# Substitutions in a helical minibinder against archaeal NusA

Target, the archaeal probable transcription termination protein NusA: MSKVKLTSEGMRYIALLESLTGAVTRDCVIDEDNTRVIFVIKKGEMGIAIGKKGCNINRVKKAIGKHIEIVEYSEDADEFIRNSFLPATIQKMSIRNEDGKRLAYVEILPNDKGIVIGRNGRNIQKARILAERHHGIDDIVIQ

Starting minibinder, 73 residues: DEEIAFFIEVLLVFFQIFRYLEQYGDEEKVERFKKLKKKVIKLIKKKGKKKNKDFIKELKDLMDKFLEIVNSQ

Backbone model:
């Protein structure tokens, strides 16, 4: 179940990204704690969002003046969570119901833990925010 | 200039909400949007007859209603 709630600022950022890149955008999360804006791009349109040699996404970054990150949407929770961690690779994942909560248990290679968690936890925080908003996942647990 | 910048921002959000509803909205949301669109057009036609303060307030109220459509269950 989707918990996406868009603000006027989020919708304005979506308009800017779509105008500069042509990529259809499903969500915009303004993550003030990490000084970034996270976009969720329609499945199949990441290449358009990035553009040749990153030309499109660089225009968006310049226009917004903040760090931006993009994640490809998927209606499949497993695929979407994997997309949110790219370029890091998830070895295994299981989504379980525990005490009324939906938890995603992910297995990663030991050498990839730093990339998956990210500096100050910012990468796993991104994945958790998006998984909750789009798939009702209450937490992501790294095993 | 501040008033004009805000007006442009409202128009950008308005058009983006329509595009968003084309991709992800249902017929009910589209119909609610069309009714609100008529109110925006009427407000624009009244621009020269209203104080700037009242015009800005009505634009903010309309923007909130557009977002309610997008965010509605």
């Amino acid at each position: 179940m989707s918990k996406v709630k868009l603000t006027s600022e989020g919708m304005r950022y979506i308009a800017l990204l779509e105008s500069l890149t042509g990529a259809v955008t499903r969500d915009c999360v303004i993550d003030e704690d990490n000084t970034r804006v996270i976009f969720v791009i329609k499945k199949g349109e990441m290449g358009i969002a990035i553009g040749k040699k990153g030309c499109n996404i660089n225009r968006v970054k310049k226009a917004i003046g903040k760090h931006i990150e993009i994640v490809e949407y998927s209606e499949d929770a497993d695929e979407f969570i994997r997309n949110s961690f790219l370029p890091a690779t998830i070895q295994k994942m299981s989504i379980r119901n525990e005490d009324g909560k939906r938890l995603a248990y992910v297995e990663i290679l030991p050498n990839d833990k730093g990339i998956v968690i990210g500096r100050n936890g910012r990468n796993i925080q991104k994945a958790r925010i998006l998984a909750e908003r789009h798939h009702g996942i209450d937490d992501i647990v790294i095993q | 200039d501040e008033e004009i910048a805000f007006f442009i921002e409202v128009l950008l959000v308005f058009f983006q909400i329509f595009r968003y509803l084309e991709q992800y909205g249902d017929e009910e949301k589209v119909e609610r949007f069309k009714k609100l669109k008529k109110k925006v057009i009427k407000l624009i036609k009244k621009k020269g007859k209203k104080k700037n303060k009242d015009f800005i307030k009505e634009l903010k109220d309309l923007m909130d209603k557009f977002l309610e459509i997008v965010n509605s269950q």

The site centred on a target helix bearing S8, M11, R12, I14, A15 and E18. Target residues K5, L6 and T7 led into it, and V24, T25 and R26 lay nearby. The binder met this surface with its helices 1 and 3.

All structures and binding effects here were computed, and none was measured. Each mutant was made from, and compared with, the best design so far, called the baseline. Substitutions always refer to the binder.

## Along helix 1

Introduced into the starting design, L12->H produced a large predicted loss in binding. Binder L12 had made no stable contact with the target, and the mutant could not be placed reliably, so the contacts did not explain the result. The more polar histidine may have disturbed the helix or its approach to the target.

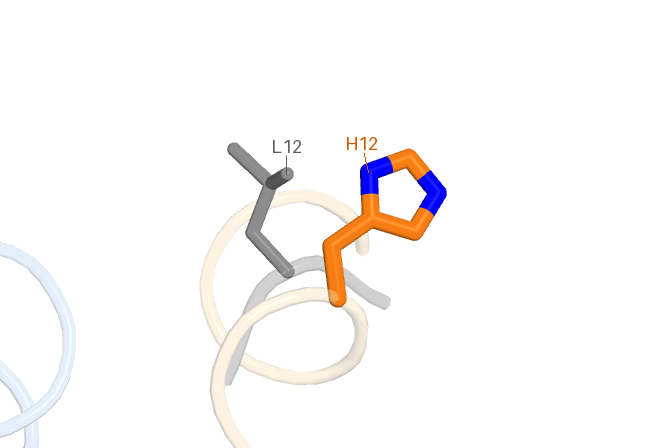
L12->H laid onto the baseline pose, with the old side chain gray and the new one orange; target residues, blue in these close-ups, are too distant to appear here. Only one of the repeated predictions is pictured each time, with dashes for its possible hydrogen bonds; a bond that most other predictions lack is treated as absent in the text.

The I17->L variant was modelled as a far worse binder than the baseline. Isoleucine had rested against target M11, whereas leucine left the complex without a dependable arrangement. The two are similar in size and hydrophobicity, so the position of the branch probably mattered.

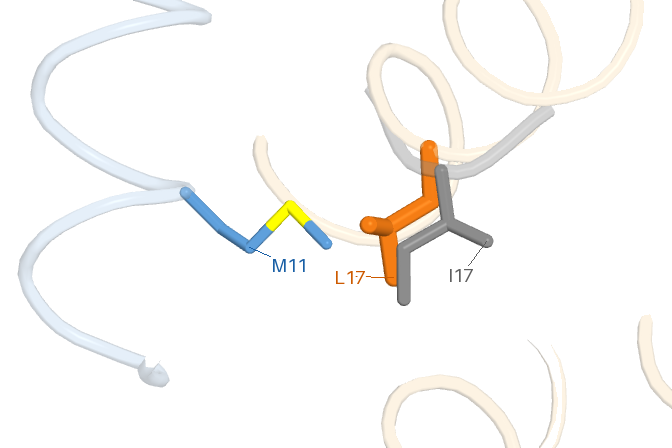
I17->L beside target M11.

In the screen, Q23->L was predicted to weaken binding. Glutamine had packed against target V24. Leucine only grazed that valine, and the neighbouring binder Y24 lost its own contact with it. A hydrophobic partner might seem natural for valine, but this one apparently fitted less well.

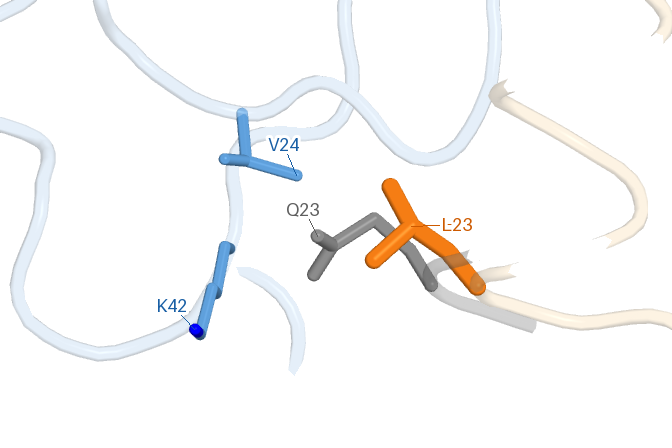
Q23->L with target V24 and K42.

Y20->Q was annotated as a much poorer predicted binder. The tyrosine had lain against target L6, M11 and R26 and hydrogen bonded to the R26 backbone. No convincing pose emerged with glutamine, which can form hydrogen bonds but probably could not replace the ring's reach and broad surface.

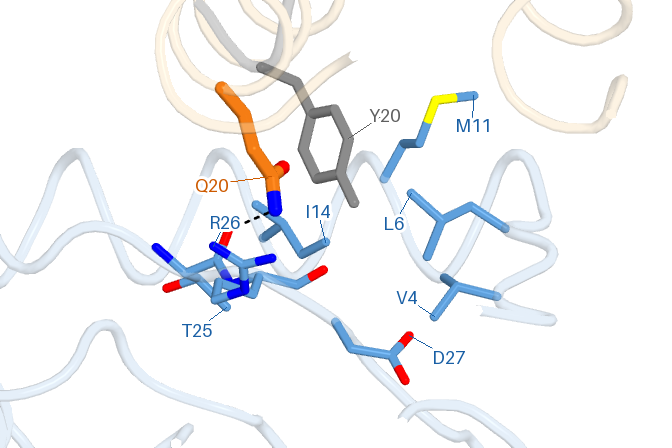
Y20->Q among target residues including L6, M11 and R26.

In this binder, Q16->N sharply reduced predicted binding. Glutamine had packed against target M11, I14 and A15 while hydrogen bonding to E18. With asparagine, the binding mode became uncertain. The same amide on a chain one carbon shorter was perhaps unable to combine that packing with the bond.

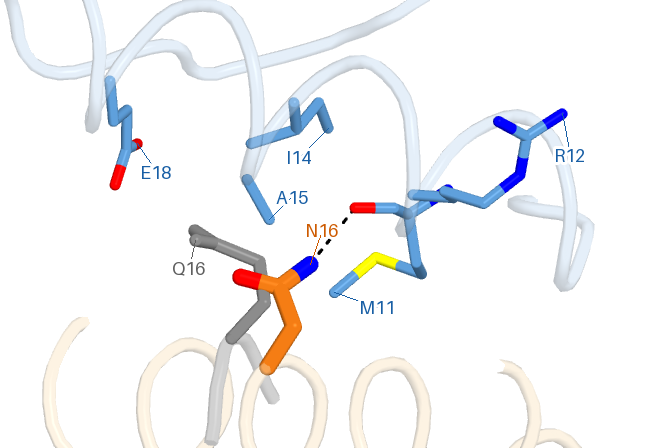
Q16->N with target M11, R12, I14, A15 and E18.

## Helix 3 and target residues 5 to 8

Placed in the baseline, still the starting design, N71->S caused a large computed drop in binding. Asparagine had touched target K5 and hydrogen bonded to the L6 backbone. The mutant had no reliable pose, and serine's hydroxyl may have been too short to make the same link.

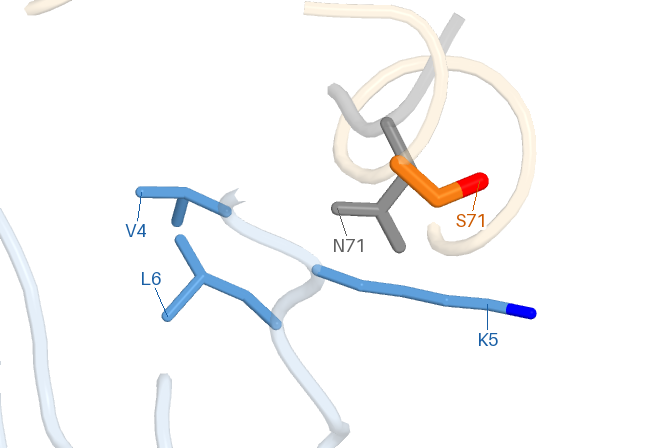
N71->S laid onto the baseline pose, near target V4, K5 and L6.

Against this target, N71->D was expected to bind far less well than the baseline. Its position on the target was unresolved, even though aspartate resembles asparagine and could in principle attract target K5. Aspartate lacks the amide's hydrogen bond donor, which suggested that N71 donated to the L6 backbone.

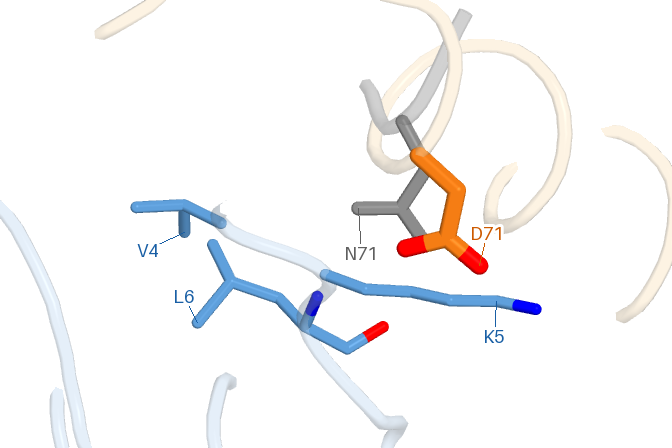
N71->D superposed on the baseline pose, beside target V4, K5 and L6.

The screen predicted that L67->N would greatly weaken binding. Leucine had covered target T7 and S8, and the asparagine mutant could not be placed with any certainty. Although both target residues are polar, the binder seemed to need a nonpolar surface against them.

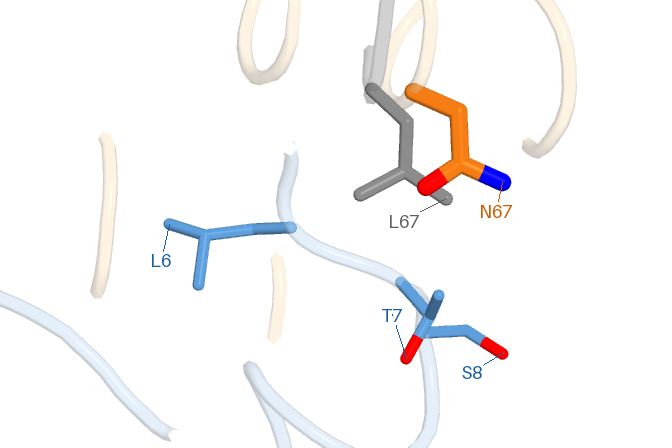
L67->N laid onto the baseline pose, with target L6, T7 and S8.

## The two ends of the helix 1 patch

Y24->F was marked as a better predicted binder. Tyrosine had packed against target V24 and R26, and phenylalanine kept both contacts while adding T25. The hydroxyl had formed no hydrogen bond to the target, so removing it may have let the ring settle closer at little cost. This mutant became the baseline, and F24 was carried forward.

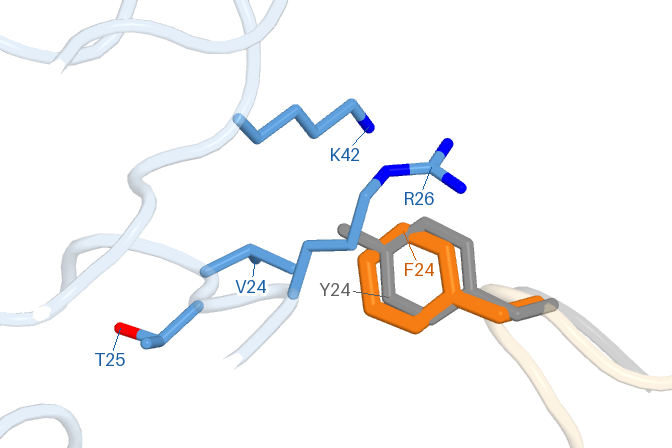
Y24->F with target V24, T25, R26 and K42.

In this binder, E9->N left predicted binding about the same. Glutamate had formed a salt bridge with target R12 in the starting design, but merely packed against it in the F24 baseline. Asparagine packed there too, and binder V13 picked up a contact with target M11. The negative charge appeared dispensable, though with no clear gain the baseline kept E9.

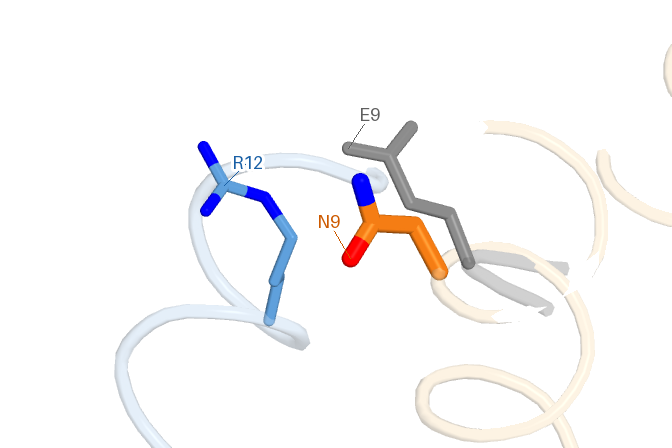
E9->N beside target R12.

## Around the target helix

Introduced into the baseline, Q16->M led to a steep fall in modelled binding. Methionine retained the contact with target A15 but lost M11, I14 and the hydrogen bond to E18. It is roughly as long as glutamine, so length without a polar tip was apparently not enough.

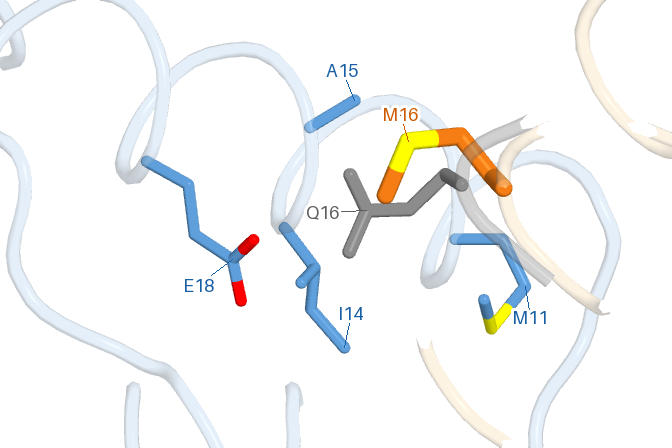
Q16->M with target M11, I14, A15 and E18.

The L67->D variant was predicted to be a much worse binder than the baseline. Leucine's packing on target T7 and S8 gave way to an ill-defined complex, as it had with asparagine. Both replacements are shorter, more polar and less favourable in a helix, and any of these properties could have contributed.

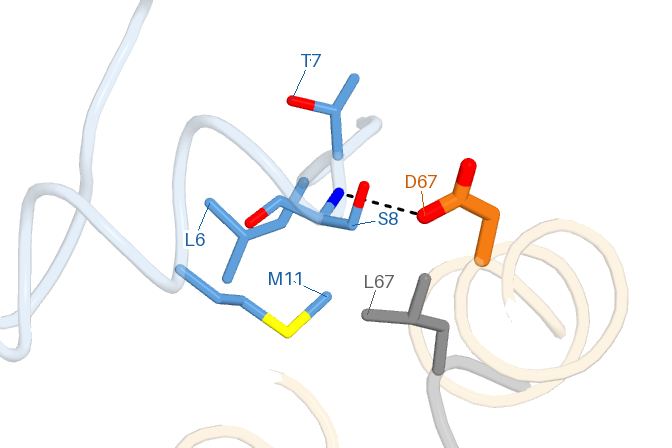
L67->D with target L6, T7, S8 and M11.

In the screen, Q16->V was predicted to weaken binding severely. Valine touched target I14 and A15 but missed M11 and could not hydrogen bond to E18. Elsewhere, binder Y20, F24 and M63 lost contact with target M11, T25 and S8 respectively, while binder N71 gained packing on L6. The whole binder seemed to have shifted.

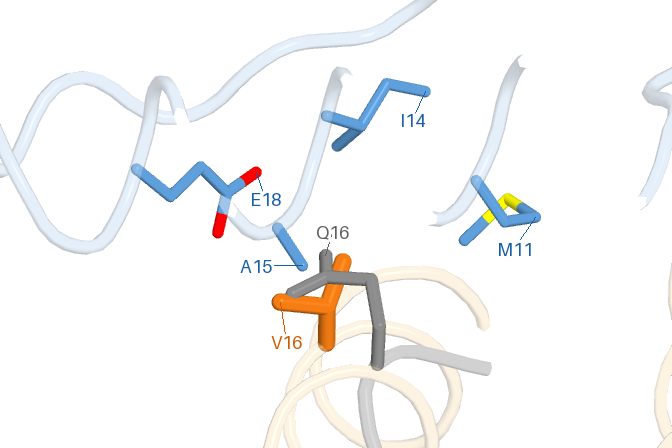
Q16->V with target M11, I14, A15 and E18.

M63->A was annotated as a weaker predicted binder. Methionine had reached from helix 3 to target S8, whereas alanine made no lasting contact. The small side chain presumably left that part of the target less well covered.

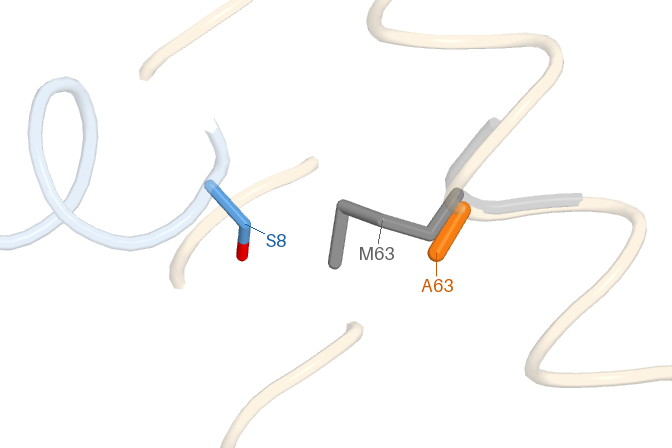
M63->A near target S8.

In this binder, Q16->S lowered computed binding. Serine kept the contact with target A15 and a hydrogen bond to E18, but lost M11 and I14. Binder Y20, F24 and M63 lost the same contacts as in the valine mutant, while binder V13 and N71 gained packing on target A15 and L6 respectively. This was the mildest loss at position 16, and the only replacement seen to keep the E18 bond, which may have cushioned it.

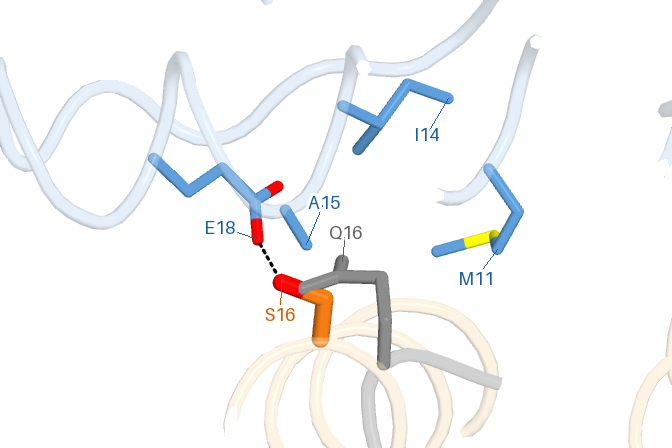
Q16->S with target M11, I14, A15 and E18.

Placed in the baseline, E9->R produced essentially no net change in predicted binding. Like glutamate, arginine packed against target R12, although it brought two positive charges close together. With acidic, neutral and basic residues faring alike, charge seemed to matter little here. The baseline again kept E9.

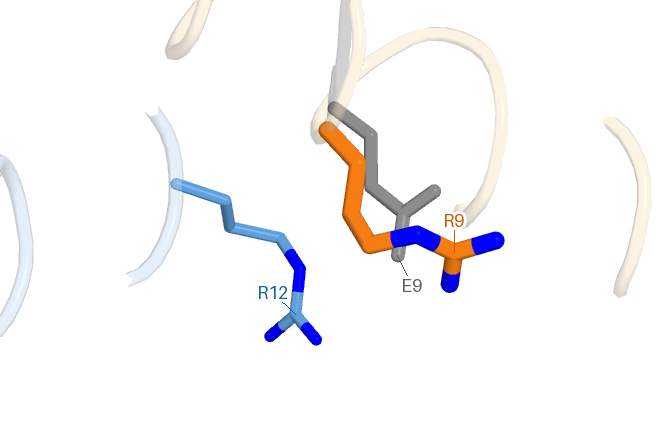
E9->R beside target R12.

## The segments flanking the target helix

The N71->F variant was expected to be a far poorer binder than the baseline. Asparagine's contact with target K5 and bond to the L6 backbone were replaced by no trustworthy pose. Phenylalanine is bulky and its side chain cannot make that bond. Together with serine and aspartate, it pointed to a need for a suitably placed amide.

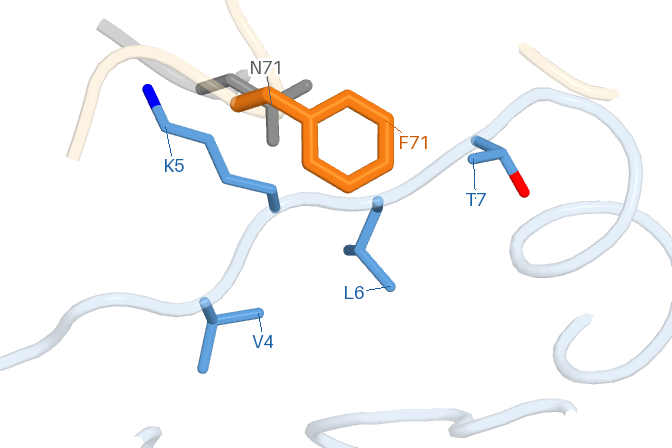
N71->F laid onto the baseline pose, with target V4, K5, L6 and T7.

The screen predicted much weaker binding for Y20->V. The model could not settle on a binding mode once tyrosine's packing on target L6, M11 and R26 and its bond to the R26 backbone were removed. Neither polar glutamine nor nonpolar valine had served, so the large ring, perhaps together with its hydroxyl, appeared necessary.

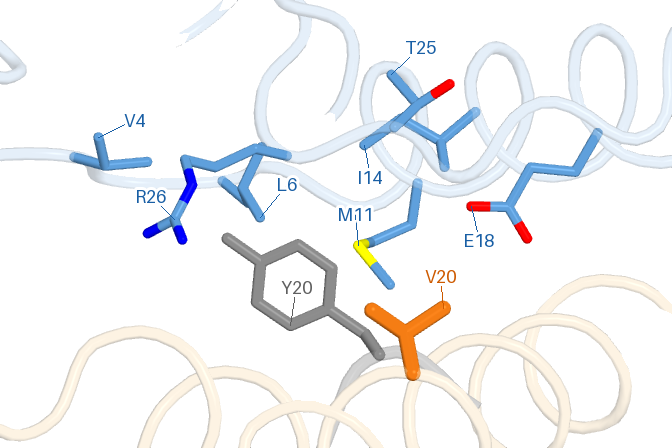
Y20->V laid onto the baseline pose, among target residues including L6, M11 and R26.

Q23->N was marked as a stronger predicted binder. In the F24 baseline, glutamine had packed against target V24 and hydrogen bonded to target K42. Asparagine kept the packing but gave up the bond. Farther along helix 1, binder L12 gained contact with target R12, and binder V13 with target S8 and M11. The shorter amide may have let the helix seat better, a benefit that leucine had not offered. N23 was kept.

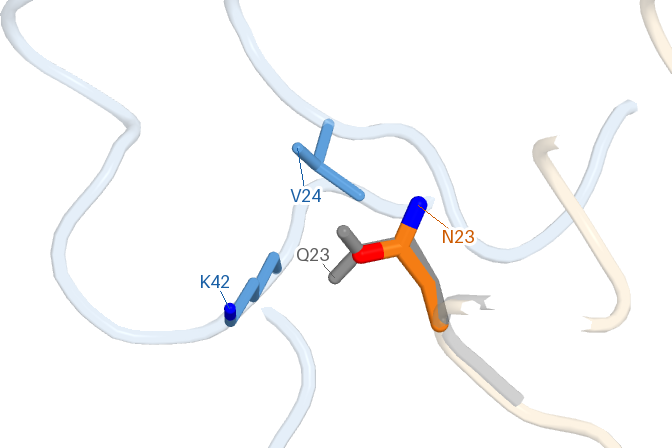
Q23->N with target V24 and K42.

## The resulting complex

The best design carried Q23->N + Y24->F. It was predicted to bind far better than the starting design, and its interface was modelled with confidence.

Final sequence: DEEIAFFIEVLLVFFQIFRYLENFGDEEKVERFKKLKKKVIKLIKKKGKKKNKDFIKELKDLMDKFLEIVNSQ

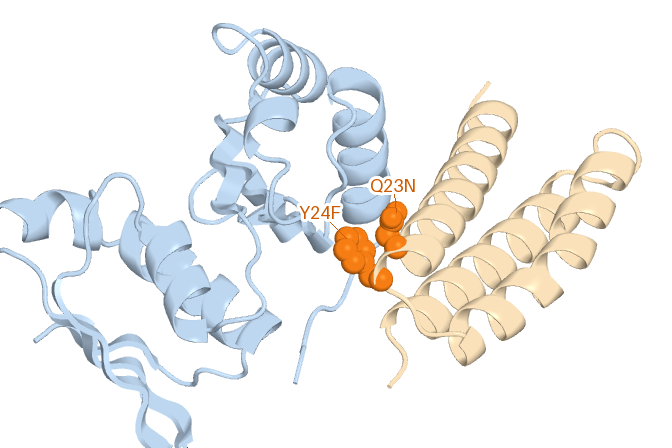
The whole final complex, with the target pale blue, the binder pale orange and the side chains changed by Q23->N + Y24->F as orange spheres.

## What the target wanted

The predictions favoured an interface built around target M11, which was contacted by binder V13, Q16, I17 and Y20. Position 16 did best with glutamine, which both packed along the target helix and hydrogen bonded to E18. Shorter or nonpolar replacements were worse. Position 20 favoured tyrosine, spanning target L6, M11 and R26 and bonding to the R26 backbone. Position 17 preferred isoleucine even over leucine.

On helix 3, the predictions favoured N71 at the target L6 backbone, with the nonpolar L67 and M63 covering target T7 and S8. Serine, aspartate or phenylalanine at 71, short polar residues at 67 and alanine at 63 were all changes to avoid.

The predicted gains came beside target V24, from a short amide at binder position 23, where leucine did poorly, and an aromatic ring without a hydroxyl at 24. Binder L12, which touched target R12 and A15 in the final model, was better left as leucine than changed to histidine. Binder E9 and R19 formed salt bridges with target R12 and E18 in that model, but R19 was never varied and position 9 tolerated even charge reversal. Overall, the predictions rewarded side-chain shape and well-placed hydrogen bonds at the centre and along the target backbone more than the charge pairing with target R12.